A tryptophan on one strand of the target, a nickel transport protein from Kryptobacter tengchongensis, meets the starting binder in two ways: its backbone pairs with a binder strand, while its ring lies against a binder helix. The binder is a miniprotein of 84 residues. Every structure described here is a computational prediction, as is every conclusion about binding, and none has been measured.

Target sequence: MRVKFKKVLNQRLEIILFKNPFSLKIGDEVEAQVLFEGKPLVNKTVMLYSLVQGKVFEQDVKTDKNGVAKFKINNSGFHLIRLVHLRRCEKCSDADWESFWASFSFEIQQR

Starting binder sequence: NNLLIKIKMRIYSNIPGRYGPLEIPPDGETKTVEIELSKYDDGVLVRYEDKIYKLNEEVFNAFKAKGYDDEDAQKLVDYIRSKL

Here is the predicted structure of the unmutated complex.
């Protein structure tokens, strides 16, 4: 069983890392699993943003059959893994759609 | 003759806030997205967030810029088209 790292519990849309984000370094690959209501989101686009001196770098990666997106760490500093998932809400009294916004932020040391 | 579409979205987010150019909305908010359609000689214009787009590719790309992927952006375009 792989060790899992989550920032927020009890979310319908979850981002799970299989490495301690505090141990990540430039050159590492990070695996982010995306689950929606406990099931992998397959072929879903997930984004990694990094912010360096006000400039944004972006990687867009599609999840595999296990809901896993693999990102390469290219920069030090602030990083954000992010996705949005849209679902039609057939039983909502006050909405037509549900929009799920998930993020997982971490800092990469300058070494 | 213009058609106003109101798309009501219930928002779920785990960490709201602003991260550079990115904004993550607050959890639990219901947002109404207003879409105004106008017909012209060879198509349909879409007014969305005070900008005008040609239906299909331009509005699709506008949804992509919000963070929706291809599949979800297409769901929204298809929904808009279903109202014509």
């Amino acid at each position: 069983m792989r060790v899992k790292f989550k920032k927020v519990l009890n979310q319908r849309l979850e981002i799970i890392l299989f490495k301690n984000p505090f141990s990540l370094k430039i050159g590492d690959e990070v695996e982010a699993q995306v689950l929606f209501e406990g099931k992998p989101l397959v072929n879903k686009t997930v984004m990694l943003y990094s912010l360096v001196q006000g400039k944004v770098f972006e990687q867009d990666v599609k999840t595999d059959k296990n809901g896993v997106a693999k990102f390469k760490i290219n920069n030090s500093g602030f990083h954000l893994i992010r996705l949005v998932h849209l679902r039609r809400c057939e039983k909502c009294s006050d909405a037509d759609w549900e929009s799920f916004w998930a993020s997982f932020s971490f800092e990469i040391q300058q070494r | 003759n213009n058609l106003l579409i109101k798309i009501k979205m219930r928002i779920y987010s785990n960490i709201p806030g602003r991260y550079g150019p990115l904004e993550i909305p607050p959890d639990g908010e219901t947002k109404t997205v207003e879409i105004e359609l106008s017909k012209y000689d060879d198509g349909v214009l879409v007014r969305y967030e005070d900008k005008i787009y040609k239906l299909n590719e331009e509005v699709f790309n506008a949804f992509k810029a919000k963070g929706y992927d291809d599949e979800d952006a297409q769901k929204l375009v298809d929904y808009i088209r279903s109202k014509l």

That tryptophan is Trp97. The binder's first strand runs alongside it, with Lys8, Arg10, Tyr12 and Asn14 making backbone hydrogen bonds to the target between Asp96 and Trp101. Binder residues Tyr68, Asp72 and Leu76 gather around target Leu86, while the binder's Asp69 and Asp72 form salt bridges with target Lys44. Each design below alters the best design so far, initially the starting binder, and is compared with it.

The first design makes the change Gly17Asp and is favored by the calculation. Neither residue at this binder loop position has a steady contact with the target. Elsewhere, binder Ile11 and Lys66 come to rest on target Trp101, and binder Ile7 moves from Trp97 to Asp96. Aspartate is less flexible than glycine and may restrain the loop, though the contacts do not establish a cause. The change is carried forward.

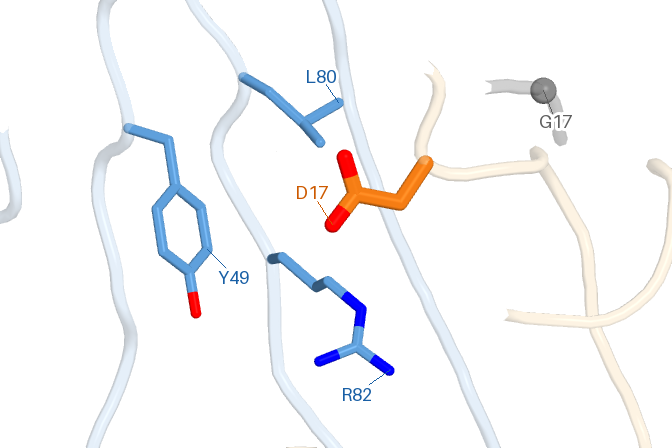
Gly17Asp near target Tyr49, Leu80 and Arg82, with the old residue in gray, the new one in orange and the target's residues in blue. Throughout, dashed lines are the polar contacts of just the one model drawn; the text follows the consensus of the predictions, so the two can differ.

Arg10Gln, in the binder's first strand, leaves predicted binding about the same. Arginine forms a salt bridge with target Asp94 and pairs through its backbone with Trp97 and Ser99. The neutral glutamine instead hydrogen-bonds to target Glu98, touches Phe100 and pairs with Ser99 and Trp101. The strand appears to slide along its partner, with new contacts perhaps offsetting those lost. Arg10 is retained.

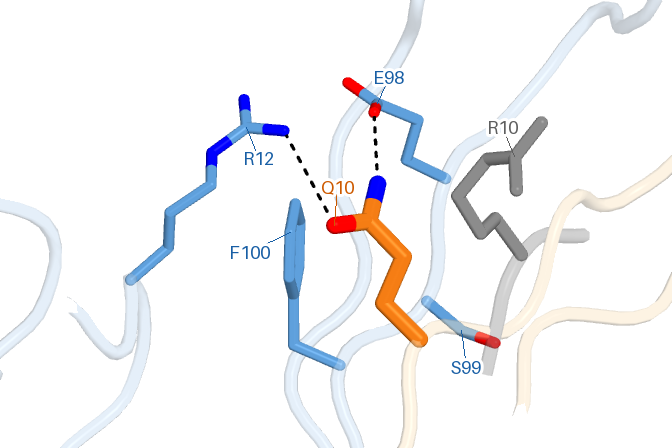
Arg10Gln with target Arg12, Glu98, Ser99 and Phe100.

A design combining Met9Ile and Tyr19Ser is expected to be a weaker binder. In the first strand, isoleucine settles against target Trp97 and Ser99, which methionine only grazes. In the loop, the small serine gives up the tyrosine ring's packing against target Phe78. One contact thus tightens as another loosens, and this design cannot assign the loss to either change. The pair is dropped.

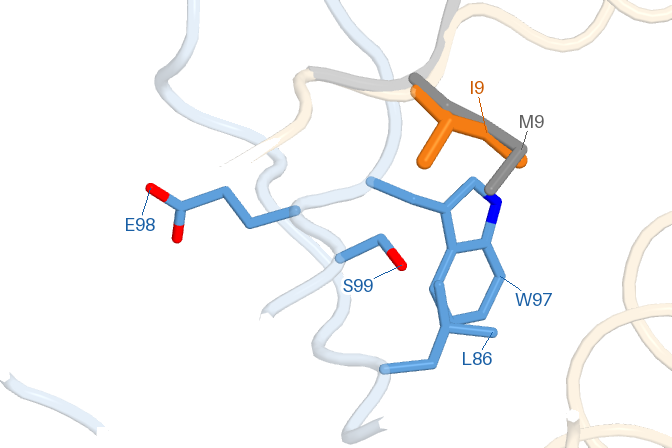
Met9Ile with target Leu86, Trp97, Glu98 and Ser99.

With Lys66Tyr and Tyr79Asp, one in each binder helix, the calculation shows no clear preference. Position 66 keeps its backbone hydrogen bond to target Arg82 and its packing on Trp101. Tyr79 lies against target Arg88, Asp96 and Trp97 and hydrogen-bonds to Asp96, whereas aspartate, in a shifted pose, forms a salt bridge with Arg88 and a hydrogen bond to Trp97. Charge pairing may compensate for the missing ring. Neither change is kept.

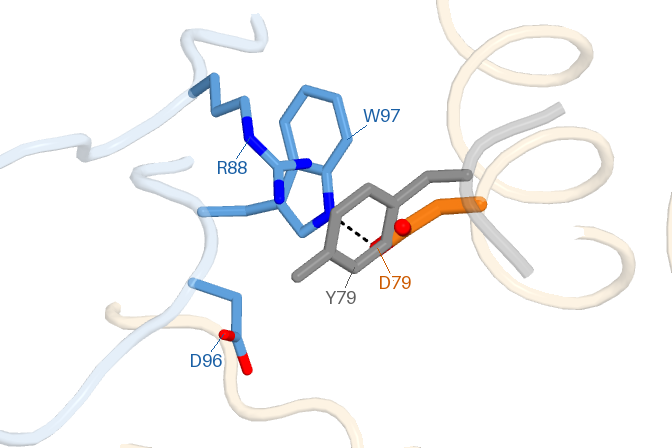
Tyr79Asp with target Arg88, Asp96 and Trp97.

Ile52Thr together with Lys66Tyr is predicted to be tolerated, without gain. Position 52, in the binder's fourth strand, has no lasting target contact as isoleucine or as the more polar threonine. Although the pose moves, Tyr66 again reproduces the lysine's contacts with target Arg82 and Trp101. The best design so far stands.

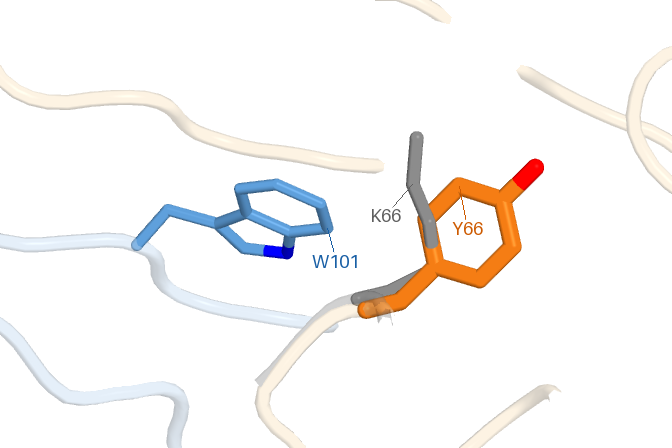
Lys66Tyr with target Trp101.

Val44Glu, in the binder's third strand, is predicted to be severely damaging. Neither side chain makes steady contact with the target, yet binder Ile11 and Lys66 lose their packing on target Trp101. Valine suits a strand and often packs into a protein's core, so a charge here may disturb the fold that presents the interface. The valine stays.

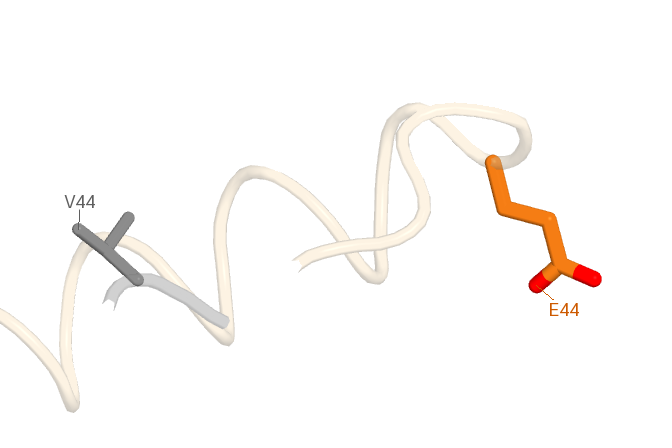
Val44Glu in the binder, with no target residue close enough to be drawn.

Made alone, Lys66Tyr is neither favored nor disfavored by the calculation. The hydrogen bond to target Arg82 comes from the backbone, and either a lysine's hydrocarbon chain or an aromatic ring can lie against target Trp101, which plausibly explains the indifference. Binder Asp17 also gains backbone hydrogen bonds with target Ser103 and Ser105, with no evident benefit. Lys66 remains.

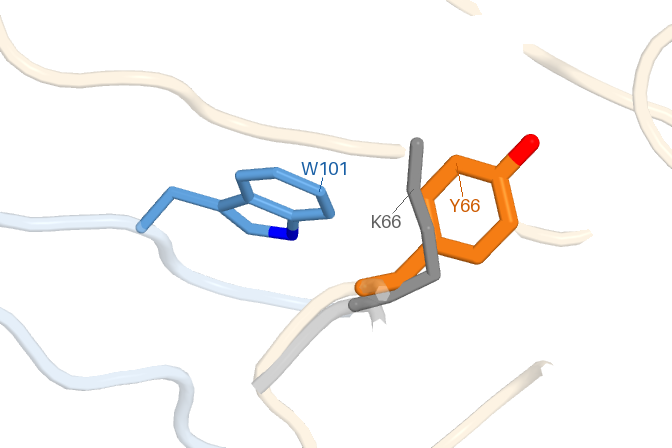
Lys66Tyr with target Trp101.

The design carrying Ile15Leu and Tyr68Pro, both in binder loops, is expected to be a much weaker binder. Leucine loses the isoleucine's contact with target Ser103. Proline still touches target Val84 and Leu86, but lacks the tyrosine's packing and hydrogen bond with Ser99, and it constrains the backbone just ahead of the second helix. Either change could contribute, and both are discarded.

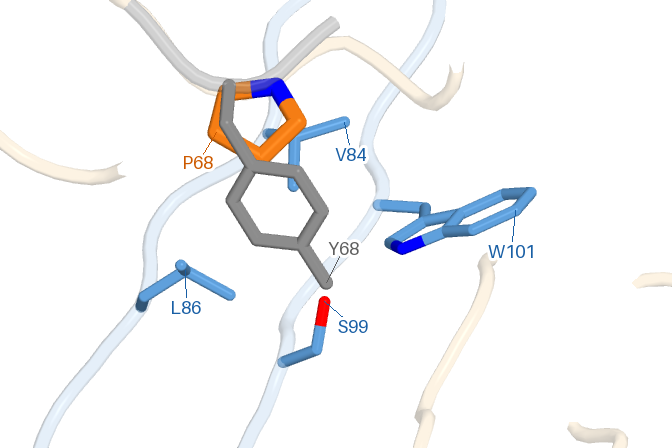
Tyr68Pro with target Val84, Leu86, Ser99 and Trp101.

Ile15Glu is disfavored by the calculation. In place of the isoleucine's contact with target Ser103, glutamate packs against Arg82 and Trp101 and forms a salt bridge with Arg82. Meanwhile, binder Tyr79 loses its hydrogen bond to target Asp96. The contacts do not readily explain the result, but they show that a new salt bridge need not improve a prediction. The change is not kept.

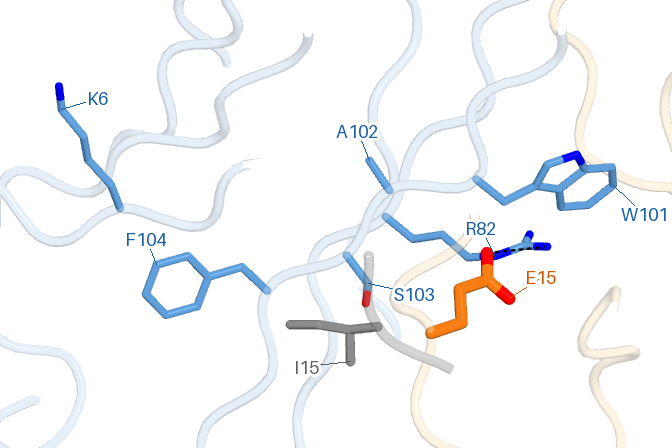
Ile15Glu with target Arg82, Trp101, Ala102 and Ser103.

Pro25Glu makes little difference to predicted binding. Neither residue at this loop position holds a steady target contact, so the new charge has no evident partner. The pose shifts, bringing binder Leu22 and Ile24 against target Phe78, but the best design so far is not displaced.

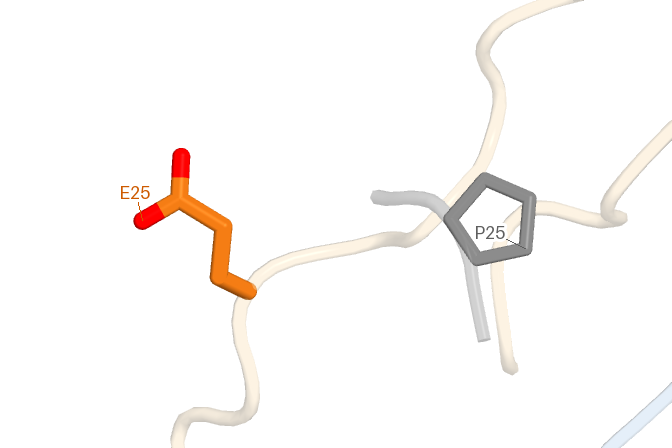
Pro25Glu in the binder, with no target residue close enough to be drawn.

At the same position, Pro25His is predicted to be tolerated and no more. Unlike proline, histidine reaches target Ser103, packing against it and forming a hydrogen bond as the pose shifts. Since variants with and without this contact fare alike, the position seems to contribute little. Proline is retained.

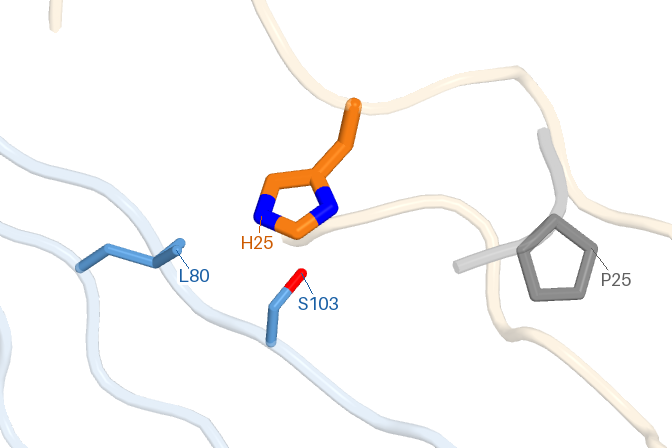
Pro25His with target Leu80 and Ser103.

Tyr79Trp, in the binder's second helix, is predicted to be damaging. Tryptophan lies against the same target residues, Arg88, Asp96 and Trp97, but lacks the tyrosine's hydrogen bond to Asp96. That bond is also absent from the tolerated design containing Asp79, which makes other polar contacts. The likelier reading is therefore that the larger ring adds bulk with no polar contact in return. Tyr79 stays.

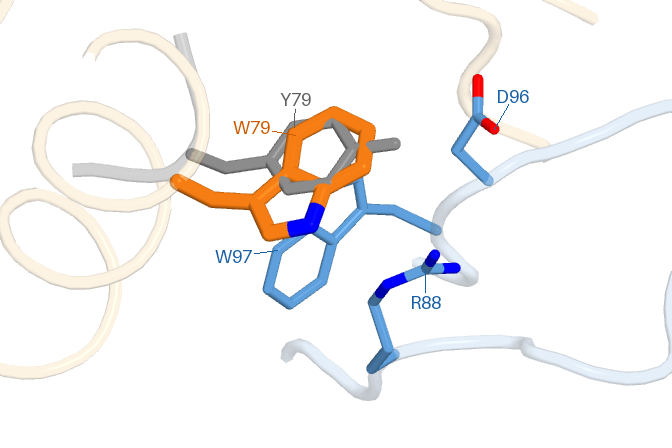
Tyr79Trp with target Arg88, Asp96 and Trp97.

On its own, Tyr19Ser gives a design expected to bind about as well as the best design so far. The loop loses its aromatic packing on target Phe78, serine finds no steady replacement, and the pose shifts. That contact appears dispensable here, so its loss alone does not account for the earlier result with Met9Ile. The change is not adopted.

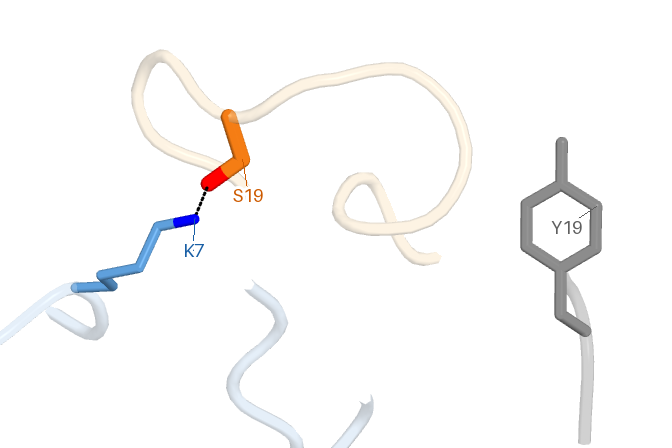
Tyr19Ser with target Lys7.

Ile7Val is expected to yield a weaker binder. Isoleucine, in the first strand, rests against target Asp96, whereas valine, one carbon smaller, only brushes Asp96 and Trp97. Both residues suit a strand, so the cost plausibly comes from reduced reach or poorer packing within the binder. Isoleucine is kept.

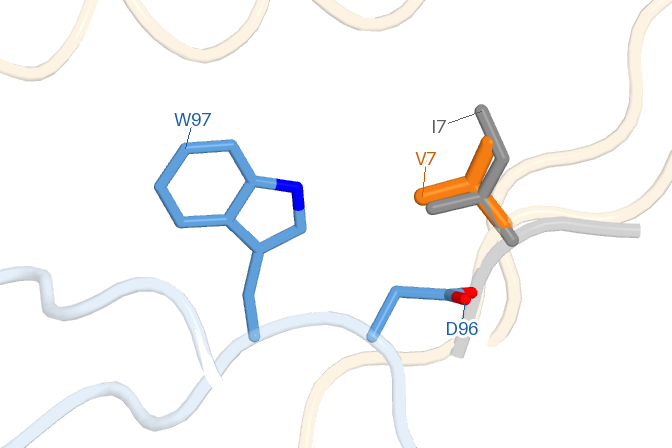
Ile7Val with target Asp96 and Trp97.

The combination of Met9Ile and Ile15Asp is predicted to be advantageous. Ile9 again packs against target Trp97 and Ser99, where methionine makes only slight contact. Asp15 forms a salt bridge with target Arg82 while preserving the contact with Ser103 that glutamate gives up. Nearby, binder Pro16 meets target Leu80, and binder Arg18 replaces Lys66 as the backbone partner of Arg82. The shorter acid may fit this loop better, but neither change is tested alone, so the credit belongs to the pair. This becomes the best design so far.

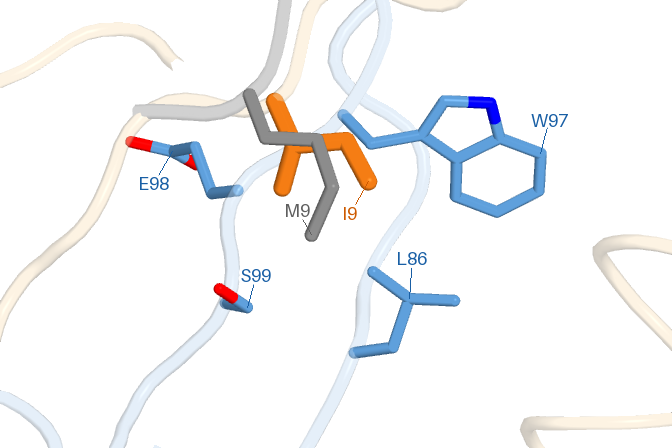
Met9Ile with target Leu86, Trp97, Glu98 and Ser99.

Lys6Asn has no clear effect on the prediction. Both side chains, early in the binder's first strand, are only marginally in touch with target Asp96. The lysine makes no salt bridge there, so removing its charge presumably costs little. The change is left behind.

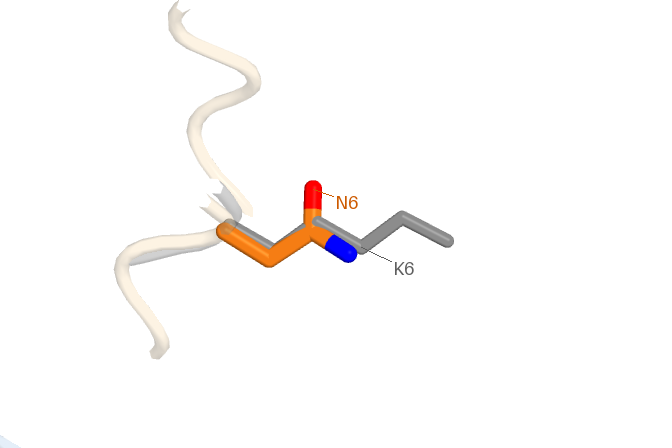
Lys6Asn in the binder, with no target residue close enough to be drawn.

The calculation disfavors Tyr12Lys. This first-strand tyrosine packs against target Leu9, Asn10, Glu98 and Phe100 and hydrogen-bonds to target Arg12 and Glu98. In a shifted pose, lysine keeps the backbone pairing and the Phe100 contact, but loses the rest and brings a positive charge close to target Arg12. Lost packing and repulsion probably both matter, and the tyrosine is retained.

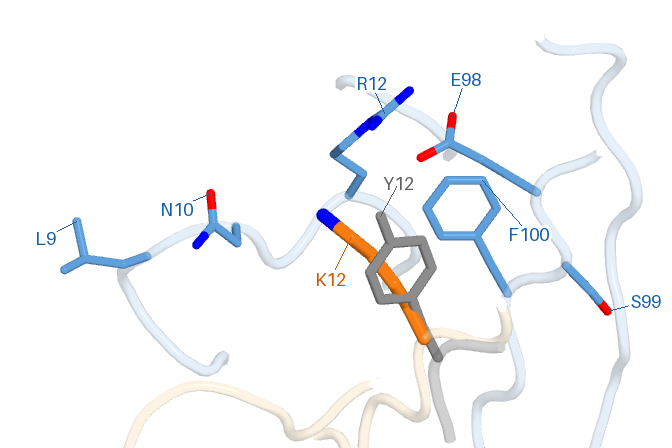
Tyr12Lys with target Leu9, Asn10, Arg12, Glu98, Ser99 and Phe100.

Tyr68Phe with Asp72Ile is strongly disfavored by the calculation. Phenylalanine keeps the contact with target Val84 but trades Leu86 for Trp101. In the second helix, isoleucine packs on target Val84 and Leu86, yet cannot supply the aspartate's salt bridge with Lys44 or its hydrogen bond to the Leu86 backbone. Hydrophobic contact seems a poor substitute here, although the two changes cannot be separated. Both are dropped.

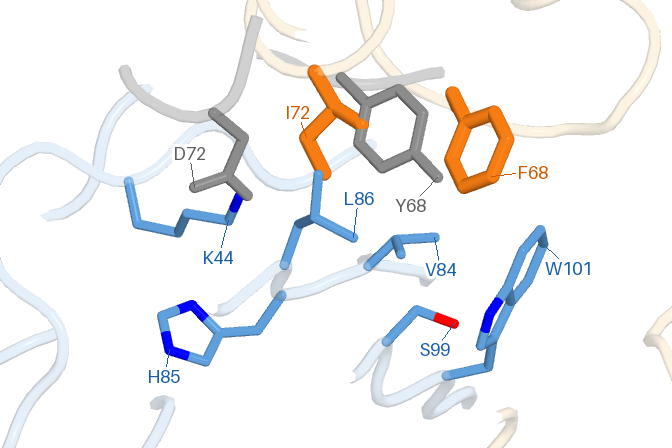
Tyr68Phe and Asp72Ile with target Lys44, Val84, His85, Leu86, Ser99 and Trp101.

Gly67Tyr paired with Asp72Val is predicted to be highly damaging. The loop glycine scarcely contacts target Met47 and Val84, while tyrosine reaches Trp101. Valine stays against target Leu86 but loses the salt bridge to Lys44 and the hydrogen bond to the Leu86 backbone. Removal of Asp72 is common to this design and the previous one, which points to its importance, though replacing a flexible glycine could also strain the loop. Neither change is kept.

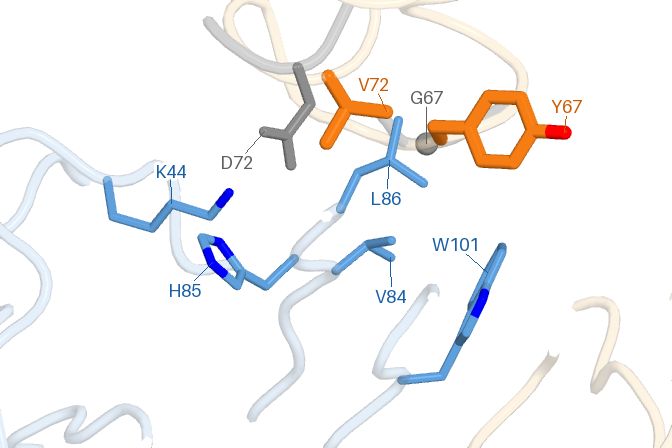
Gly67Tyr and Asp72Val with target Lys44, Val84, His85, Leu86 and Trp101.

The best design overall carries Met9Ile, Ile15Asp and Gly17Asp. It is expected to be a much stronger binder than the starting design, and its interface is predicted with confidence.

Final binder sequence: NNLLIKIKIRIYSNDPDRYGPLEIPPDGETKTVEIELSKYDDGVLVRYEDKIYKLNEEVFNAFKAKGYDDEDAQKLVDYIRSKL

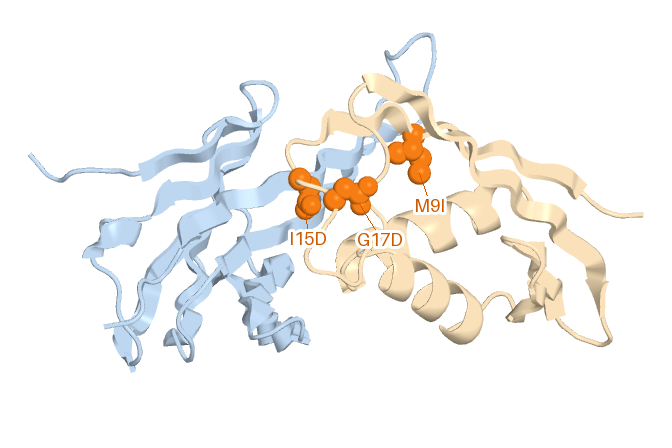
The final complex, with the target in pale blue, the binder in pale orange and the side chains changed by Met9Ile, Ile15Asp and Gly17Asp as orange spheres.

Against this target, the predictions favor a binder strand that pairs with the backbone from Asp96 to Trp101. Along that strand they prefer isoleucine to valine at position 7, and at position 12 a tyrosine that offers both packing and hydrogen bonds beside target Arg12 and Glu98. Isoleucine at binder position 9, against target Trp97, is favored in combination with aspartate at 15, which reaches target Arg82 and Ser103. Aspartate is also preferred to glycine at 17, despite making no steady contact in the final complex.

Around target Leu86 and Lys44, the predictions favor keeping the binder's Gly67, Tyr68 and Asp72, with an acid at 72 to meet both the lysine and the backbone, although this evidence comes from paired changes. Binder positions 6, 10, 19, 25, 52 and 66 accept the substitutions tried. The calculations argue against lysine at 12, glutamate at 15, tryptophan at 79 and designs that make position 72 hydrophobic, and strongly against glutamate in place of binder Val44, which appears to support the interface without being part of it.